# Nanobody design against a Bacillaceae tRNA methyltransferase

The target is a tRNA methyltransferase from Bacillaceae, possibly a single domain of it.

Target sequence: MNLIKSVINNKINNITADELMKYAQQYSISLTNNEAVNIAGVLKGKKYDVFNDSERSVIIREISKIAGVKTAKEVNRLFLNLTRFG

Starting nanobody, numbered sequentially along the chain: QVQLQESGGGLVQAGGSLRLSCATSTHLVHLNAVAWFRQAPGKEREFVAVLFLFVDYTDYANSVKNRFTISRDNAKNTVYLQMNSLKPEDTAVYYCAAVSRVVDGRRPEDYDNWGQGTQVTVSS

This is the structural model for those sequences.
């Protein structure tokens, strides 16, 4: 098991709304505080593996429902860069 | 390609401090890990420290733990290595290295991009 993949997954599955707003600002992703609260709520307590394509797609779909297609595409690009799918 | 440029090396007496800088040609948010390695004369390149940028997770070689600190400044696209309580055995060429994919981060082969190195010499 890759330790850093586990650290990344744990961060995502326990991310707070405040952390989401920090990441959004850092990565220039459009996100309102209310959207961040809702996204954090759907991620909390889950055991998503962002390195699994199917599970990552579920996360992206939930973000699209809450924050819209543009934000979801930006988050998807970030995830793909992190996992290097080239 | 990502270019890396180290600076801040020099001659320092034992017990002293230096701060190394690794300037990157890309925004740090595009990278997954930035690390420092060092190579003393006649030895293989060895791991010193790594910063995993997305999660702000750091890891250190046991020999430098509690003396060295890796950090970053996103606005300057720069990663730092603060080296305190320096010892003669810390004498080496220090290299920064970077990669955009997820890696374990402790091995030189984990990294795609390398700087030219900066010399650190610690006198007794």
């Amino acid at each position: 098991m890759n330790l850093i993949k586990s650290v990344i997954n744990n961060k995502i599955n326990n991310i707070t709304a405040d952390e989401l707003m920090k990441y959004a600002q850092q990565y220039s992703i459009s996100l309102t505080n209310n959207e961040a609260v809702n996204i954090a709520g759907v991620l909390k307590g889950k055991k998503y593996d962002v390195f699994n394509d199917s599970e990552r797609s579920v996360i992206i779909r939930e973000i699209s429902k809450i924050a819209g297609v543009k934000t979801a595409k930006e988050v998807n690009r970030l995830f793909l860069n992190l996992t290097r799918f080239g | 390609q990502v270019q890396l440029q180290e600076s801040g090396g020099g001659l320092v007496q034992a017990g002293g401090s230096l701060r190394l800088s690794c300037a990157t040609s890309t925004h740090l948010v595009h990278l997954n890990a930035v690390a420092w390695f060092r190579q003393a004369p006649g030895k293989e390149r060895e791991f010193v420290a790594v910063l995993f940028l997305f999660v702000d997770y750091t890891d250190y070689a046991n020999s430098v733990k509690n003396r060295f600190t890796i950090s970053r400044d996103n606005a300057k696209n720069t990663v730092y290595l603060q080296m305190n309580s320096l010892k003669p055995e810390d004498t080496a060429v220090y290299y920064c290295a970077a990669v955009s994919r997820v890696v374990d981060g402790r091995r030189p082969e984990d990294y795609d991009n390398w700087g030219q190195g900066t010399q650190v010499t610690v006198s007794s």

All structures and outcomes here are computed predictions, and none has been verified by measurement.

## Contacts across the three CDRs

In round 1, F52L in CDR2 is predicted to weaken binding and is not kept. Leucine touches target Ile4 as phenylalanine does, but binder Val102 loses target Phe51. A flat ring may support this region better than a branched chain.

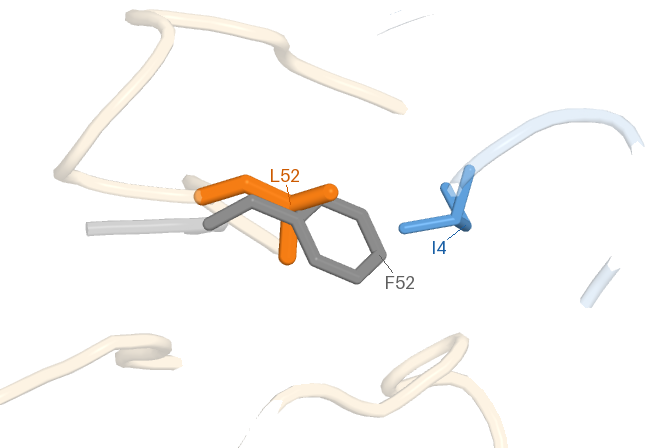
F52L is shown beside target Ile4, with the old side chain gray, the new one orange and the target blue. Throughout, dashed lines are the polar contacts of just the one model drawn; some don't hold up in repeat predictions, and the text doesn't count them.

Round 2 makes V29T+R101H, and predicted binding is stronger, so this becomes the working design. In CDR1, Thr29 keeps valine's contacts with target Gln26 and Tyr27. In CDR3, His101 hydrogen-bonds to and rests against target Arg84, which the like-charged arginine only grazed. Binder Val102 gains target Ile4 and a backbone-to-backbone hydrogen bond with target Leu82. Neither edit can be credited alone.

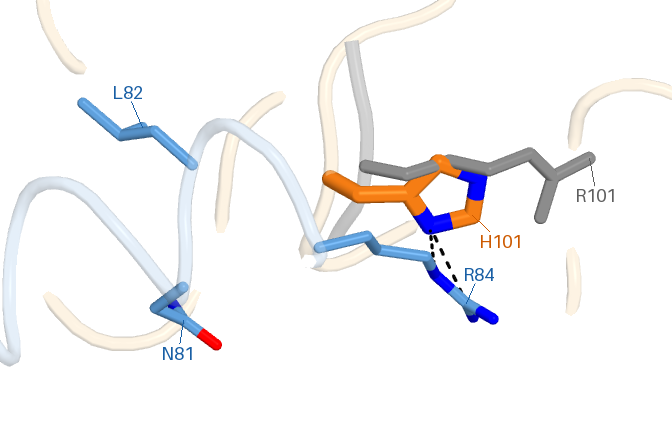
R101H is shown with target Asn81, Leu82 and Arg84.

Round 3, F54P in CDR2, ranks far worse and is dropped. Phe54 nestles among target Ile8, Ile12, Tyr23, Tyr27, Leu78 and Leu82, and its backbone hydrogen-bonds to Tyr23. The proline variant cannot be placed reliably on the target, plausibly because proline is too small for this hydrophobic pocket and restricts the loop.

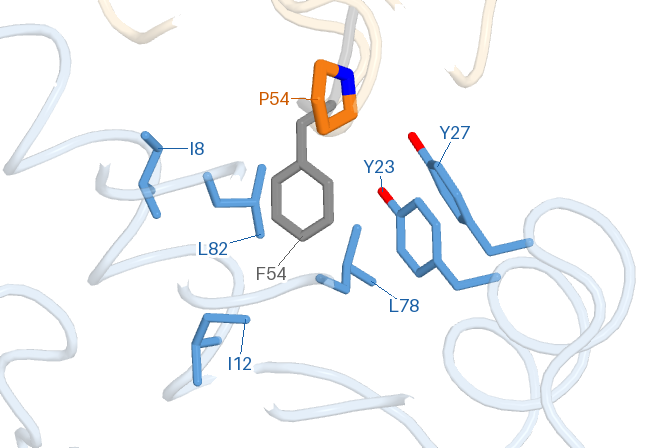
F54P is shown with target Ile8, Ile12, Tyr23, Tyr27, Leu78 and Leu82.

In round 4, H101W is predicted to strengthen binding and enters the working design. Tryptophan gives up the hydrogen bond to target Arg84 but lies against both Arg84 and Leu82, while binder Phe54 loses target Ile12. A broad aromatic face suits an arginine side chain and may be worth more than the lost bond.

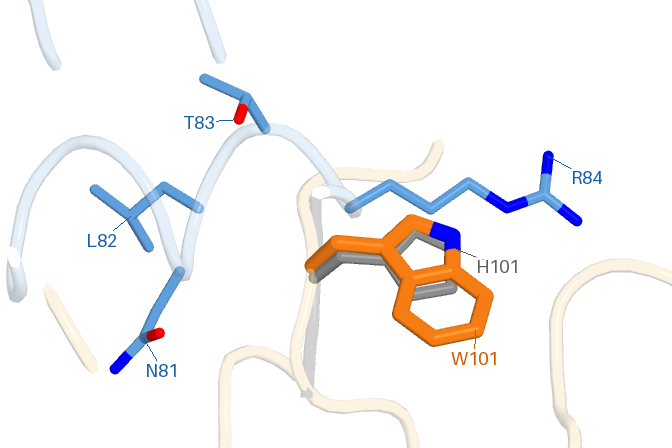
H101W is shown with target Asn81, Leu82, Thr83 and Arg84.

Round 5 tries F52H, which is predicted to be advantageous and is carried forward. Histidine still meets target Ile4. Elsewhere, binder Tyr57 gains target Val7 and binder Asn32 loses target Leu82. The smaller, more polar ring may let its neighbors settle better, though the contacts do not establish this.

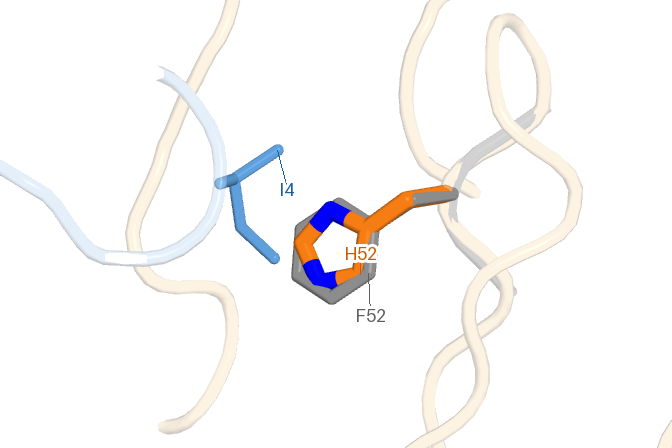
F52H is shown beside target Ile4.

## Around the target's N-terminal helix

With V102I in round 6, predicted binding is weaker, and valine stays. Val102 touches target Ile4, Lys5, Phe51 and Leu82. Isoleucine exchanges Lys5 for Ile8 and keeps the backbone bond to Leu82, while binder Trp101 gains target Phe85 and Gly86. These contacts do not clearly explain the decline, but the extra carbon may fit less comfortably.

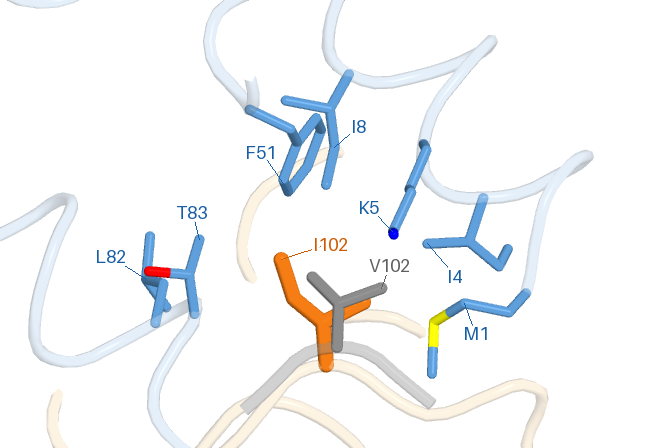
V102I is shown with nearby target residues, including Ile4, Lys5, Ile8, Phe51 and Leu82.

Round 7 introduces V55L, which is predicted to be highly damaging and is discarded. Val55 in CDR2 sits against target Val7 and Ile8, whereas leucine yields no dependable model of the complex. The loop may lie too close to the helix for a longer side chain.

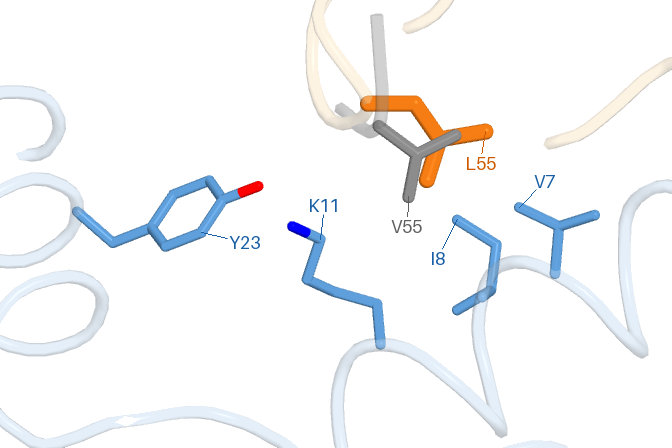
V55L is shown with target Val7, Ile8, Lys11 and Tyr23.

In round 8, S100N+D104Y in CDR3 ranks far worse, and both edits are left out. Ser100 only brushes target Asn81, and Asp104 only brushes target Asn2, yet the new variant has no reliable placement. The larger side chains may crowd the interface or reshape the loop, and either edit could be responsible.

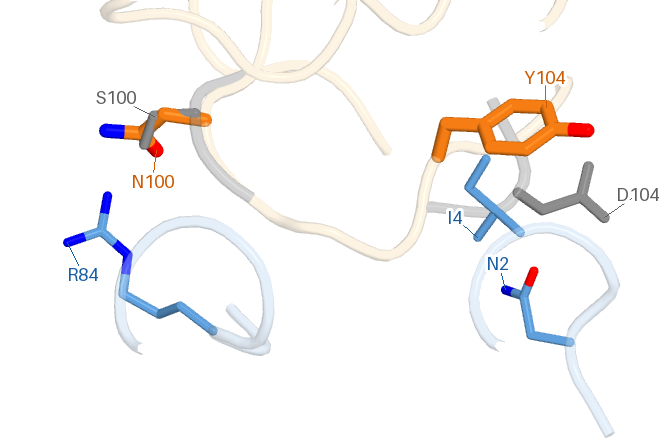
S100N+D104Y is shown with target Asn2, Ile4 and Arg84.

Y57S, in round 9, is predicted to weaken binding, so tyrosine remains. Its ring extends from CDR2 over target Leu3, Ile4 and Val7, while serine scarcely reaches Ile4. Uncovering this hydrophobic helix face probably accounts for the decline.

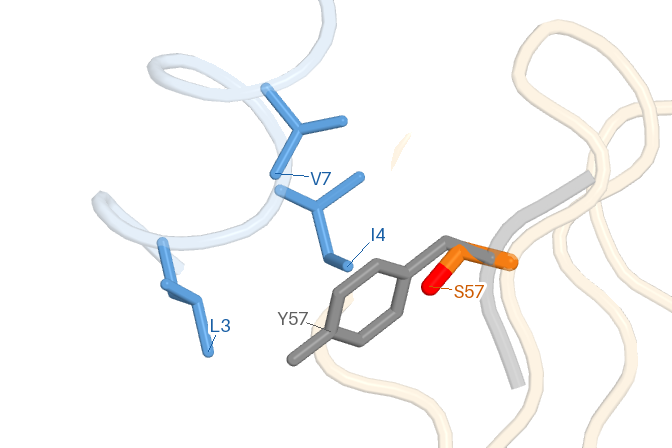
Y57S is shown with target Leu3, Ile4 and Val7.

Round 10 tests H52Y, which ranks worse and is not adopted. Tyrosine keeps target Ile4, but binder Tyr57 loses the contact with target Val7 that appeared alongside histidine. Together with the phenylalanine and leucine results, this suggests a preference for a compact ring.

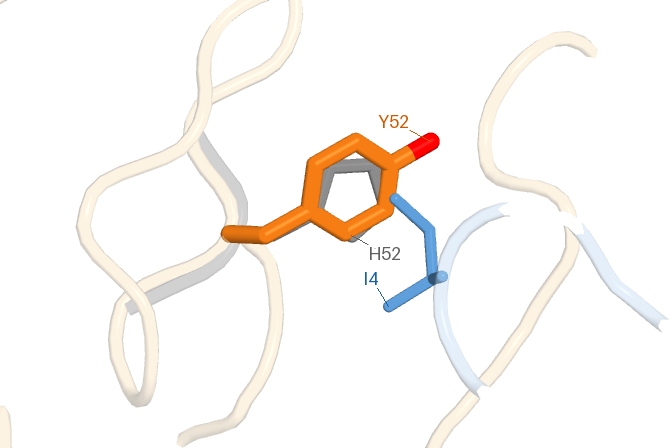
H52Y is shown beside target Ile4.

## The Tyr23 pocket and the Arg84 loop

In round 11, F54Y is predicted to weaken binding sharply and is set aside. Tyrosine keeps the backbone bond to target Tyr23 and touches Tyr27 and Leu82, but no longer packs against Ile8, Tyr23 or Leu78. The added hydroxyl is probably hard to bury there. New contacts by binder Val55, Trp101 and Val102 do not compensate.

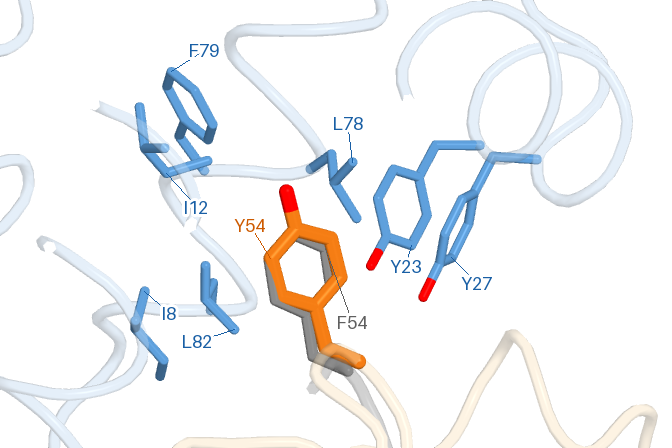
F54Y is shown with target residues including Ile8, Tyr23, Tyr27, Leu78 and Leu82.

Round 12 combines T29V+F54W, and predicted binding is much weaker, leaving the working design unchanged. Val29 touches the same target residues as threonine. Trp54 reaches target Ile12 but loses Ile8 and Leu78, while binder Val102 picks up Ile8 and binder Asp104 bonds to the backbone of target Met1. The larger ring may seat poorly, although its effect is not isolated.

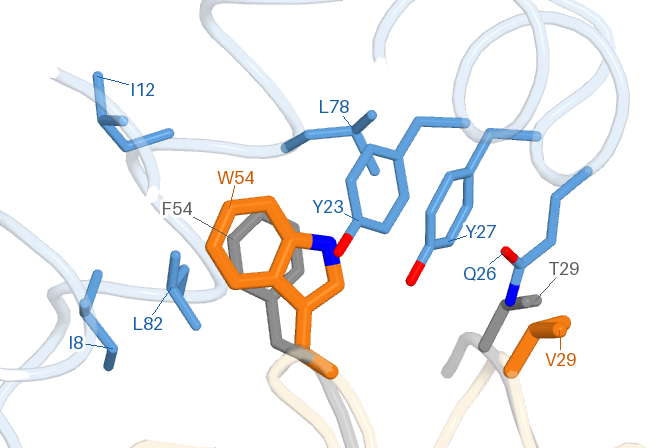
T29V+F54W is shown with target residues including Ile12, Tyr23, Gln26, Tyr27 and Leu82.

W101S, in round 13, ranks worse, and tryptophan is retained. In the working design, Trp101 now rests only on target Arg84. Serine touches Arg84 and Phe85 and hydrogen-bonds to the backbone of target Arg84 and Gly86, while the backbone bond of binder Val102 moves from target Leu82 to Arg84. The added bonds apparently do not offset losing the ring and shifting the loop.

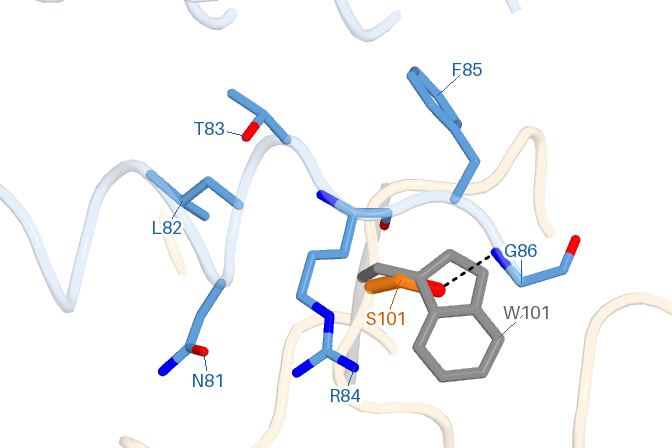
W101S is shown with target Asn81 through Gly86.

In round 14, F54L+V102A is predicted to be very damaging and is not carried forward. Leu54 loses target Ile8 and Leu78, and Ala102 packs only against target Phe51, though both keep their backbone bonds. Binder Val55, Ser100 and Asp104 gain contacts. Reduced hydrophobic packing is a likely cause, but the two edits' shares are unknown.

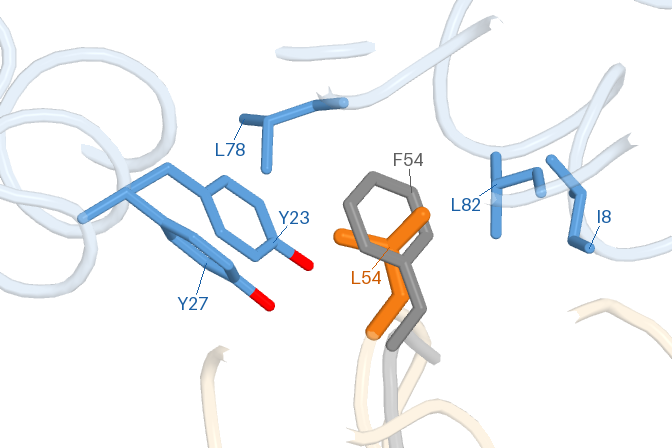
F54L is shown with target Ile8, Tyr23, Tyr27, Leu78 and Leu82.

Round 15 makes W101D, and predicted binding is far weaker, so the edit is dropped. Aspartate forms a salt bridge with target Arg84, touches Phe85 and Gly86, and bonds to the Gly86 backbone. As with serine, the backbone bond of binder Val102 switches from target Leu82 to Arg84. The charge pair may not repay the cost of stripping water from aspartate and removing the ring.

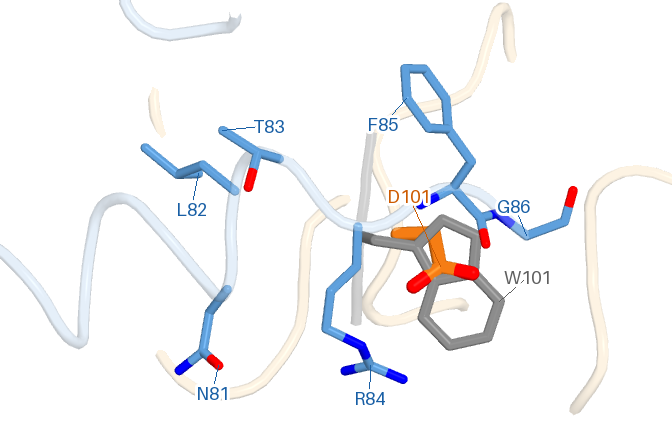
W101D is shown with target Asn81 through Gly86.

T29G+W101R, in round 16, ranks much worse, and neither edit is kept. Gly29 makes only faint contact with target Gln26 and Tyr27. Arg101 touches target Phe85 instead of Arg84, which now hydrogen-bonds to binder Ser100, and binder Phe54 loses target Leu78. Lost CDR1 packing and repulsion between the arginines could both contribute.

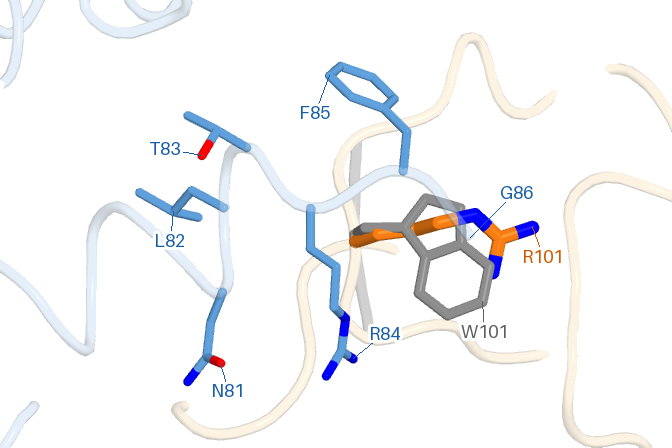
W101R is shown with target Asn81 through Gly86.

Round 17 applies F54P to the current working design, where it is again predicted to weaken binding greatly and is discarded. This time the complex can be modelled: proline keeps the backbone bond to target Tyr23 but packs only against Leu82. Binder Val55 loses target Val7, and binder Val102 loses target Phe51 and its bond to Leu82. An underfilled pocket seems to unsettle both loops.

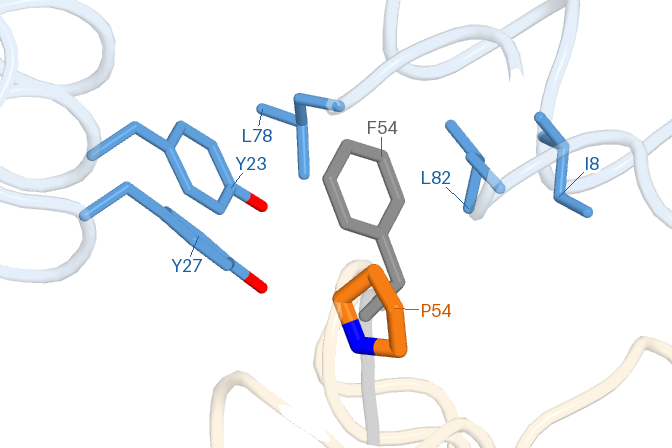
F54P is shown with target Ile8, Tyr23, Tyr27, Leu78 and Leu82.

## The whole interface

The best design overall is the working design from round 5, which differs from the start by V29T+F52H+R101W. It ranks far better than the start, and its interface is predicted with confidence.

Final sequence: QVQLQESGGGLVQAGGSLRLSCATSTHLTHLNAVAWFRQAPGKEREFVAVLHLFVDYTDYANSVKNRFTISRDNAKNTVYLQMNSLKPEDTAVYYCAAVSWVVDGRRPEDYDNWGQGTQVTVSS

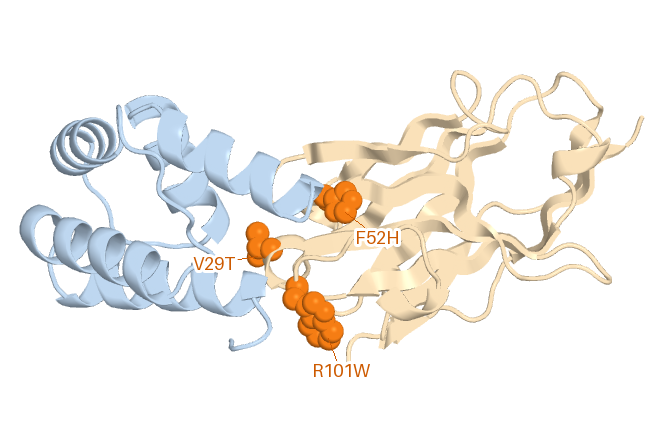
The final complex shows the target in pale blue, the binder in pale orange and the changed side chains as orange spheres.

## What the target wants from a binder

The predictions favor closely fitted, mostly hydrophobic contacts from CDR2 and CDR3. Binder position 54 calls for phenylalanine in the pocket lined by target Ile8, Tyr23, Tyr27, Leu78 and Leu82. Every variant that replaces it ranks far worse, although tryptophan and leucine appear only in paired edits.

Along the target's N-terminal helix, the models favor a compact histidine ring at binder position 52, tyrosine at 57, and valine rather than a longer chain at 55 and 102. Val102 also makes a backbone bond to target Leu82. Position 101 does best with tryptophan against target Arg84. Thr29 covers target Gln26 and Tyr27, though its advantage over valine is never isolated.

The predictions argue against resizing the side chain at binder position 54, lengthening either valine, shrinking Tyr57, or enlarging Ser100 and Asp104 together. They also disfavor trading the ring at 101 for a small polar or charged group, even one that adds hydrogen bonds or a salt bridge.